The target is a DUF4406 domain-containing protein from Eubacteriales, possibly a single domain of it, with this sequence: MEKVFVCSPMKGDVEKNLKLAKFVARVLINSGYIPVVPHLYFPQFLDDNDQYERIKGIKMGVELMKECDRMWIIGTTITNGMEYEINEAKKAKVPAILYDEKLRQIDTATILLDDRLDADYRRIVKGLLFYRY

The starting design is a 63-residue minibinder: QKKKMSEEEIIRMILSAKARLKARRAAGEPSRETTEEILSVAHFIADRNPDFDVADLYEIIFQ

Predicted starting complex, target first:
Amino acid sequence: MEKVFVCSPMKGDVEKNLKLAKFVARVLINSGYIPVVPHLYFPQFLDDNDQYERIKGIKMGVELMKECDRMWIIGTTITNGMEYEINEAKKAKVPAILYDEKLRQIDTATILLDDRLDADYRRIVKGLLFYRY
Amino acid sequence: QKKKMSEEEIIRMILSAKARLKARRAAGEPSRETTEEILSVAHFIADRNPDFDVADLYEIIFQ
């Protein structure tokens, strides 16, 4: 059973971001995958408002990501924590799929034409190993 | 451009999706294809009724 790392926003609207992460996890479970969602797990033990503990949580999440078969990147905006995870996924060659926050796949062939995406998004996802189902 | 659905149309579409999900589970349908179909229904409703959240629709159909 494949493990899928969920790369989604955590900071900002915390309630909205938690609901999104849970939705993605349930879709993965119902699809026959194991969701790996460190930002639903580590905040039970770490204070995200403490910069040292936040960085520690992100680094531990990356160690878990390296053991996953795939990465799902969620949303049309990439946060600093997501950017770190994505850069580490490039190094680890973990294949990724891009989704918007409604779990509609973002077509990697037409990223430059997608008006929802900005230059930072395009720069950050460049160099990922992409896959399709 | 997308026309808003009536409440009755939404309910009928949800119930139809739930019935198809039940039939596919009984037939041993692969989970991924079933999940993609349910997401498509949730997207169709949410696109026409912006007050409905895709995650909420997904959960309702899968119950």
């Amino acid at each position: 059973m494949e493990k899928v790392f969920v790369c989604s926003p955590m900071k900002g609207d915390v309630e909205k971001n938690l609901k999104l992460a849970k939705f993605v996890a349930r879709v993965l479970i119902n699809s026959g995958y194991i969701p790996v969602v460190p930002h639903l797990y580590f905040p039970q033990f770490l204070d995200d408002n403490d910069q040292y503990e936040r960085i520690k949580g992100i680094k531990m999440g990356v160690e878990l990501m390296k053991e996953c078969d795939r990465m799902w990147i969620i949303g049309t905006t990439i946060t600093n924590g997501m950017e770190y995870e994505i850069n580490e996924a490039k190094k680890a060659k973990v294949p990724a799929i891009l989704y918007d926050e409604k779990l509609r796949q973002i077509d990697t062939a037409t990223i430059l034409l997608d008006d929802r995406l900005d230059a930072d998004y395009r720069r950050i996802v460049k160099g990922l190993l992409f896959y399709r189902y | 451009q997308k026309k808003k659905m009536s409440e009755e149309e939404i309910i009928r579409m949800i119930l139809s999706a739930k019935a198809r999900l039940k039939a596919r589970r009984a037939a041993g349908e692969p989970s991924r294809e079933t999940t993609e179909e349910i997401l498509s229904v949730a997207h169709f409703i949410a696109d026409r009724n912006p007050d409905f959240d895709v995650a909420d629709l997904y959960e309702i159909i899968f119950q």

The site combines the target's helical residues K19, F23, R26, V27, N30 and S31 with its loop residues Y33, K102, L103, R104 and Y133. Target F23 and V27 offer a hydrophobic patch, which the binder covers with L39 from helix 2 and V54, A55 and Y58 from helix 3. The target's positively charged K19, R26 and R104 meet acidic binder side chains. Every structure and every effect on binding described here is a computer prediction, with no measurement behind it.

What happens when R32A shortens an arginine in the binder's helix 2? The mutation is predicted to destabilize the complex. Binder R32 lies against target S31, Y33 and Y133, whereas alanine only grazes S31. A new hydrogen bond from binder T35 to target S31 apparently cannot make up for a side chain long enough to reach both tyrosines. The starting design remains the running best.

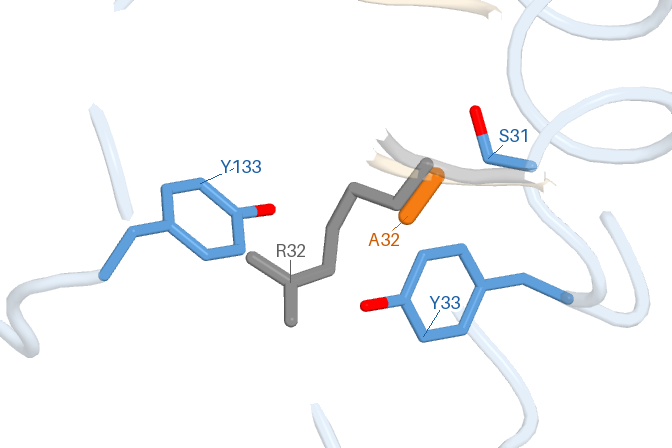
R32A is shown beside target S31, Y33 and Y133, with the old side chain in gray, the new one in orange and target residues in blue. Here and below, any dashes link polar atoms that lie close in one sampled model; only those that persist from model to model count as bonds in the text.

How does the binder fare with S31H, R32I and Y58D together? This mutant is predicted to destabilize the complex greatly. In the binder's loop, H31 makes fuller contact than serine, touching target S31, G32 and Y33 and hydrogen bonding to Y33, but binder I32 retains only target Y133. Binder D58 still touches target F23 and forms a salt bridge with R26, while giving up the tyrosine's contacts with V27 and N30. The pose also shifts, and the damage cannot be assigned to any one mutation.

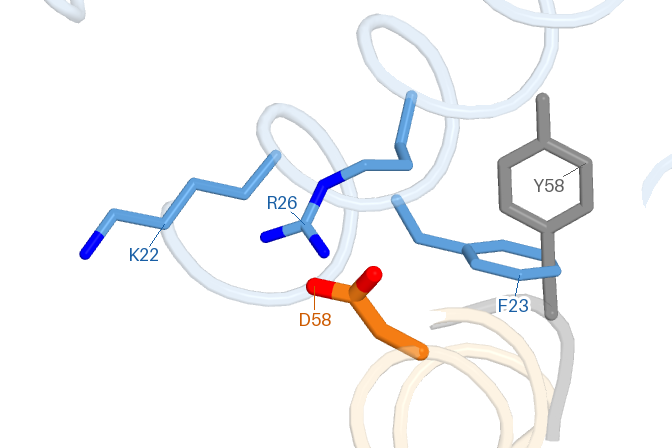
Y58D is shown with target K22, F23 and R26, with the old binder laid onto the new pose.

What does L39P do within the binder's helix 2? It is predicted to destabilize the complex severely. The leucine rests on target F23 and V27, and with proline the binder cannot be placed reliably at all. Proline lacks the backbone NH that a helix uses for hydrogen bonding, so it may distort the helix as well as remove hydrophobic contact.

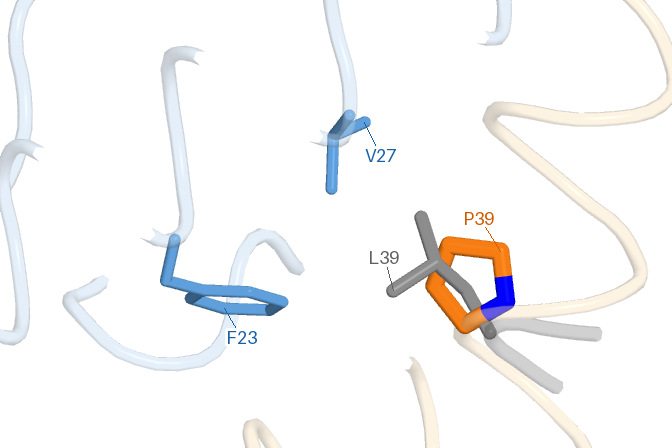
L39P is shown with target F23 and V27.

Suppose A55F puts an aromatic ring on the binder's helix 3: what follows? The ring is predicted to destabilize the complex. Alanine touches only target F23, and phenylalanine adds L20 and K102. Elsewhere, however, binder L39 leaves target V27, binder V54 leaves target F23, and binder D53 loses its salt bridge to target K19. Although binder H43 gains contacts, the added bulk seems to unsettle the surrounding fit.

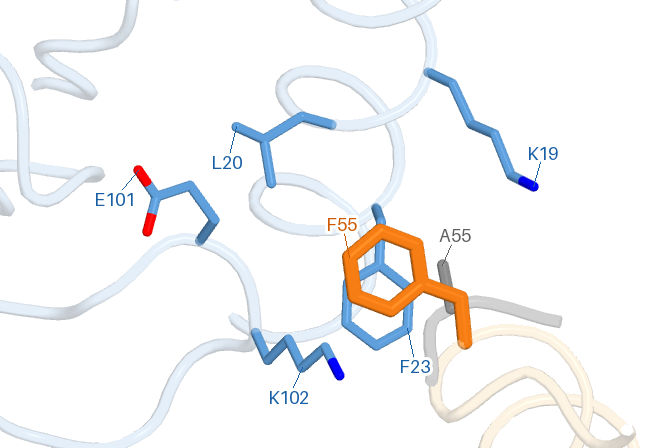
A55F is shown among target K19, L20, F23, E101 and K102.

And what of a branched side chain there, with A55I? This too is predicted to destabilize the complex. Isoleucine reaches target K19 as well as F23, but binder V54 again loses F23, and binder R32 loses target Y133. A small residue at position 55 may let the rest of the binder sit closer.

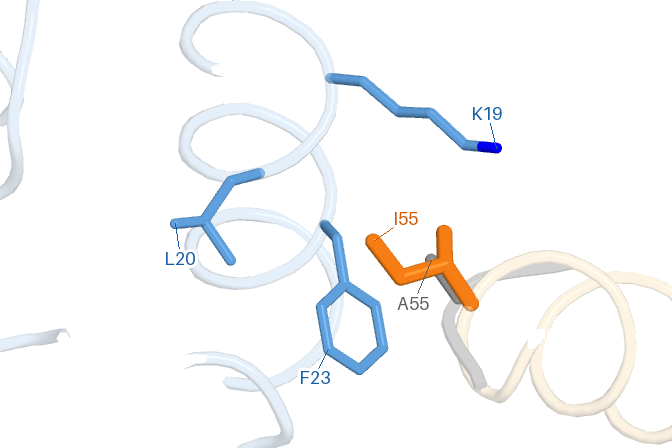
A55I is shown with target K19, L20 and F23.

What comes of combining L39E, H43Y and Y58M across binder helices 2 and 3? A large destabilization of the complex is predicted. In the running best, L39 and Y58 cover target F23 and V27, while H43 hydrogen bonds to the backbone of target K102 and leans on R104. The mutant has no dependable pose from which to read new contacts. A charge facing the hydrophobic patch is a plausible cause, but the three effects cannot be separated.

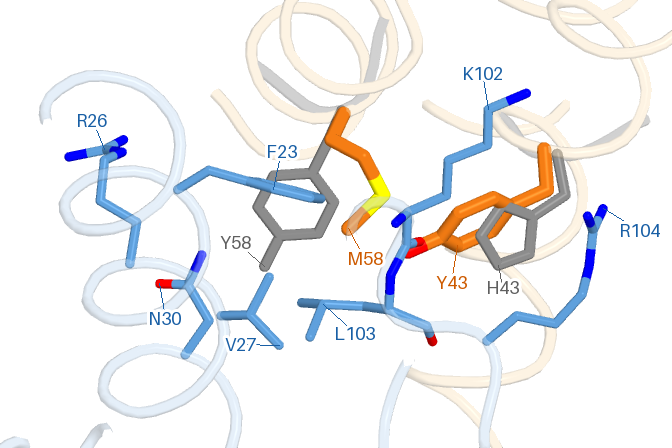
Y58M and H43Y are shown with target F23, R26, V27, N30, K102, L103 and R104, with the mutant laid onto the earlier design's pose.

How does the complex respond to S31T in the binder's loop? Its predicted stability is about the same. Serine and threonine both just brush target N30 and S31, so the extra methyl group seems to have little to act on. The running best keeps its serine.

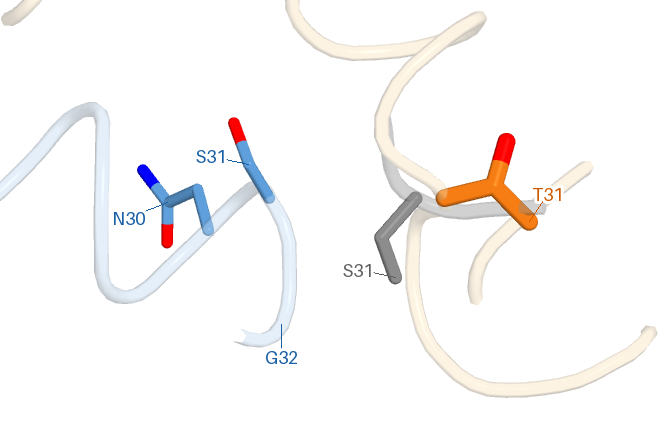
Binder mutation S31T is shown near target N30, S31 and G32.

What is the effect of D47S on the binder's helix 2? The mutation is predicted to destabilize the complex strongly. Binder D47 forms a salt bridge with target R104, whereas the short, neutral serine makes no lasting contact with the target. Binder H43 picks up a hydrogen bond to R104, which appears to be a poor substitute for the charge pair, and binder V54 slips off target F23.

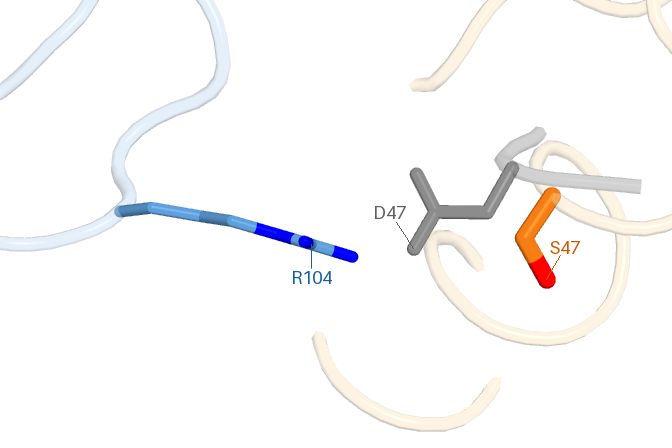
D47S is shown with target R104.

Where does Y58Q, in helix 3, leave the binder? It is predicted to destabilize the complex by a wide margin. Glutamine preserves the tyrosine's contact with target V27 and its hydrogen bond to N30, but loses F23. The pose shifts, binder L39 also leaves target F23, and binder D53 parts from target K19. Since the hydrogen bond survives, the aromatic ring probably supplies much of this position's value.

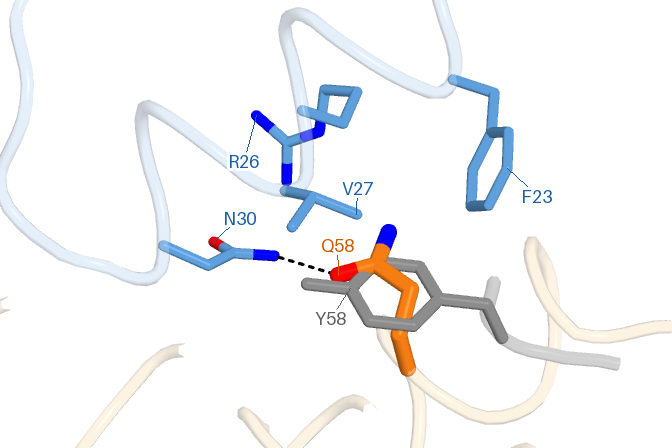
Y58Q is shown with target F23, R26, V27 and N30.

What about F62V, farther along the same helix? Predicted stability is essentially unchanged. Binder F62 rests against target N30, while valine only skims R26 and N30. This ring, lying on a polar residue, seems to contribute little. The mutation is not carried forward.

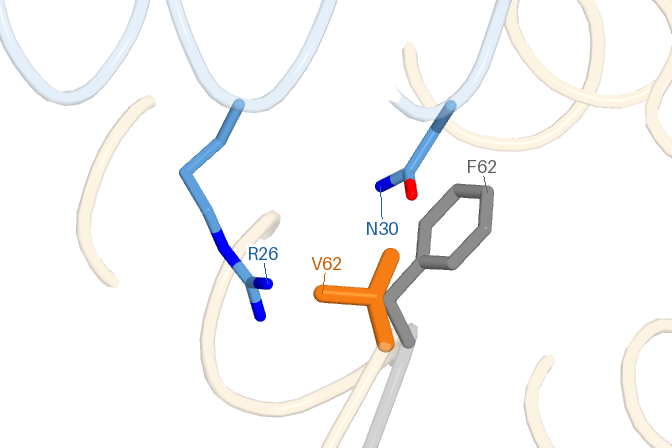
F62V is shown with target R26 and N30.

What happens when E59D shortens an acidic side chain in binder helix 3? The change is predicted to stabilize the complex, and this mutant becomes the running best. Both glutamate and aspartate lie against target R26 and form a salt bridge with it, so the contacts do not explain the gain. One possibility is that the shorter side chain gives up less freedom in making the same pair.

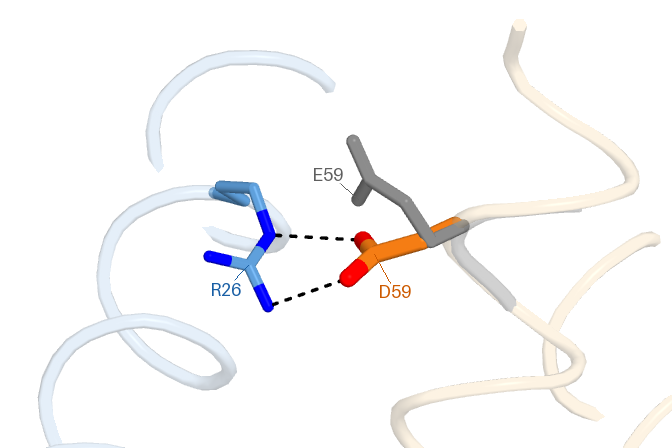
E59D is shown with target R26.

With D59 in place, how do R32A, H43R and A55P act together? They are predicted to destabilize the complex. Binder A32 keeps target S31 but loses Y33 and Y133, and binder P55 touches target K19 in addition to F23. Binder R43 keeps the hydrogen bond to the backbone of target K102 but brings a positive charge close to R104. Binder D47 gains a salt bridge to K102. R32A is unfavorable alone in the starting design, though its share here is uncertain.

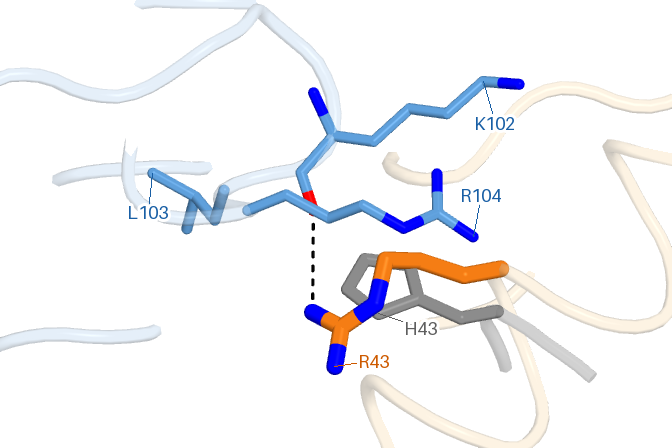
H43R is shown with target K102, L103 and R104.

What do P30V and S31N in the binder's loop do alongside A46S in helix 2? Together they are predicted to stabilize the complex greatly, and all three join D59 in the running best. Their own contacts are faint. Binder V30 grazes target N30 and binder S46 grazes target K102, where the old residues make no lasting contact. Binder N31 brushes target N30 and S31, without the hydrogen bond that serine makes to the N30 backbone in the previous running best.

The clearer changes are nearby. Binder R32 gains a backbone-to-backbone hydrogen bond with target S31, and binder T35 now touches and hydrogen bonds to that same serine. In exchange, T35 gives up its bond to the backbone of target N30, and both T35 and L39 leave target V27. Replacing the proline may let the loop and helix settle differently, but no mutant isolates that effect.

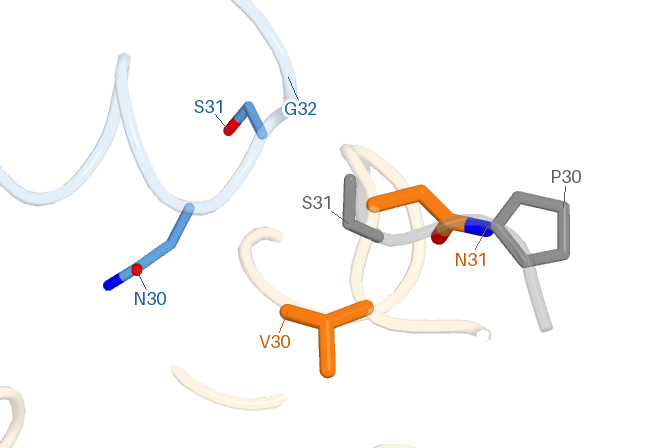
Binder mutations S31N and P30V are shown with target N30, S31 and G32.

How does A55F behave in this new background? Once more it is predicted to destabilize the complex. The ring extends alanine's contact with target F23 to L20 and K102, but now binder D53 and D56 both lose their salt bridges to target K19. As with the earlier bulky replacements, local gains seem to come at the neighbors' expense.

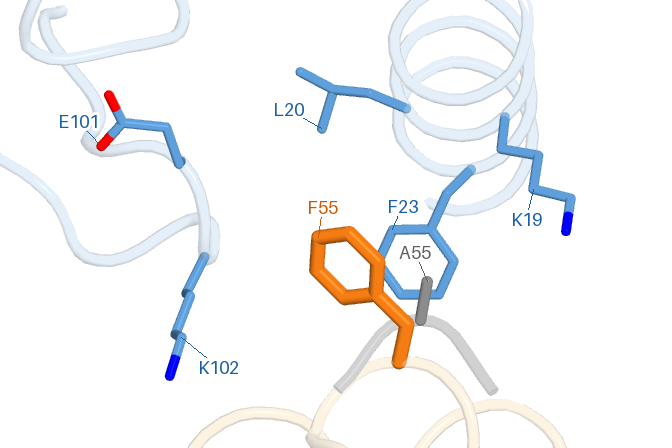
A55F is shown with target K19, L20, F23, E101 and K102.

What follows when D53E lengthens an acidic side chain in the loop before binder helix 3? The complex is predicted to be about as stable as before. Either residue forms a salt bridge with target K19, which suggests that this position tolerates both lengths. The running best retains D53.

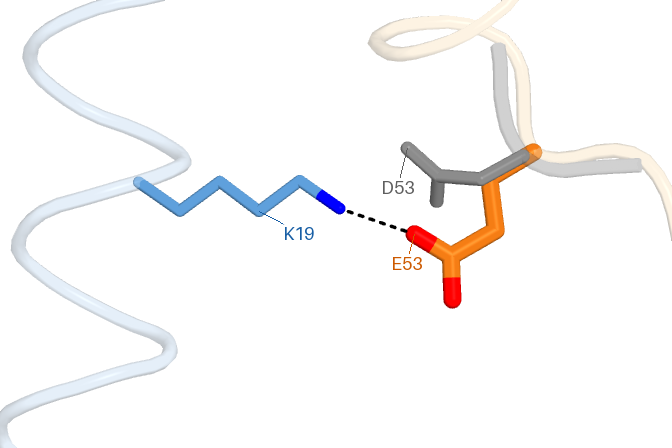
D53E is shown with target K19.

How does a mutant carrying K4R, L21H and R32A compare? It is predicted to destabilize the complex. Binder positions 4, in a loop, and 21, in helix 1, have no persistent contact with the target before or after. Binder A32 still touches target S31 but loses the backbone hydrogen bond to it, along with Y33 and Y133, and binder T35 returns from target S31 to V27 and the N30 backbone. R32A is the likeliest cause, given its effect alone, although the other two could contribute indirectly.

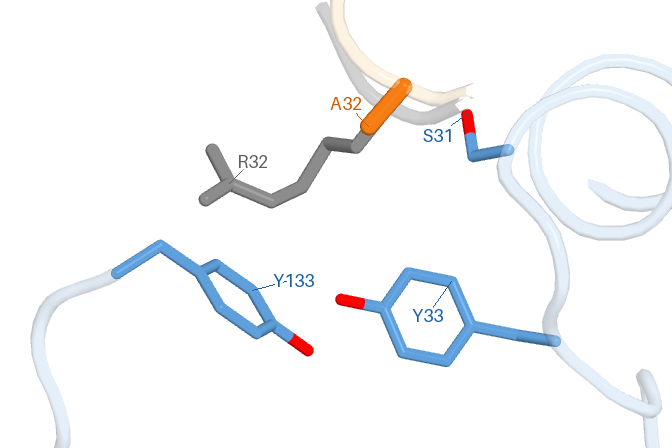
R32A is shown with target S31, Y33 and Y133.

What does H43R in binder helix 2 do on its own? Destabilization of the complex is the prediction. Histidine hydrogen bonds to the backbone of target K102, and arginine bonds to the backbones of both K102 and L103, while binder S46 and D47 gain polar contacts with K102. Yet the arginine sits close to the like charge of target R104, and binder R32 loses its backbone bond to target S31. Repulsion and that lost bond may outweigh the additions.

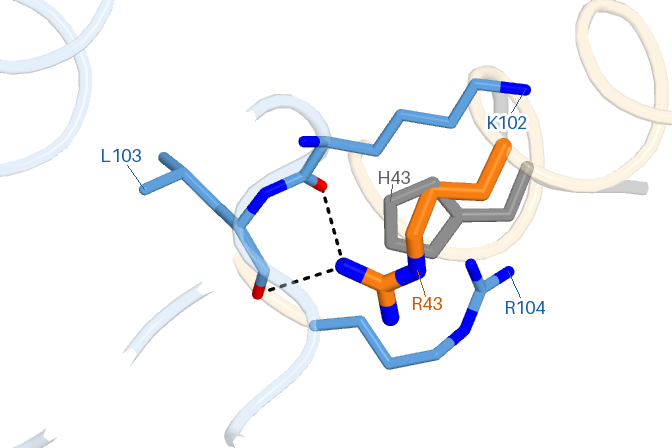
H43R is shown beside target K102, L103 and R104.

The best design overall carries P30V, S31N, A46S and E59D, and is predicted to form a far more stable complex than the starting design, with a confidently modelled interface: QKKKMSEEEIIRMILSAKARLKARRAAGEVNRETTEEILSVAHFISDRNPDFDVADLYDIIFQ

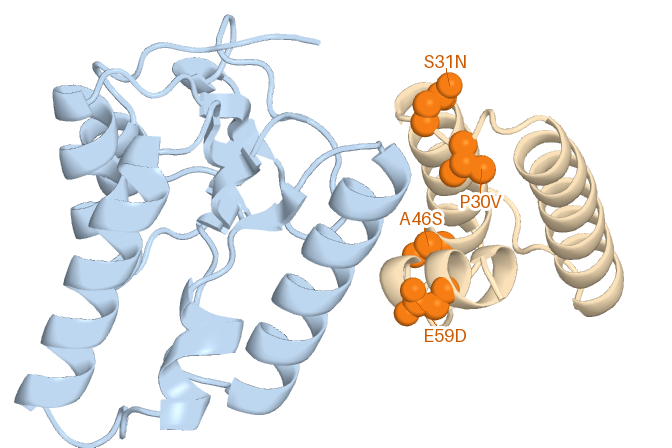
The whole final complex is shown with the target in pale blue, the binder in pale orange and the side chains that differ from the start as orange spheres.

What, then, does this target want from a binder? The predictions favor hydrophobic cover for target F23, supplied by leucine at binder position 39, a small alanine at 55 and a tyrosine at 58 that also reaches target V27 and N30. Around that patch they favor acidic partners for the target's positive charges: binder D47 for R104, D53 and D56 for K19, and aspartate over glutamate at 59 for R26. Binder R32 provides the reach to target Y33 and Y133, and binder H43 bonds to the backbone of target K102. Binder V30, N31 and S46 are favored as a set, accompanied by hydrogen bonds from R32 and T35 to target S31.

Glutamate at binder position 53 and valine at 62 appear to be tolerated. The predictions argue against trimming R32, putting proline at 39, removing the charge at 47, adding bulk at 55, giving up the ring at 58, or placing arginine at 43 beside target R104. They also favor judging a mutation across the whole interface, because a side chain can gain contacts of its own while the modelled complex becomes less stable.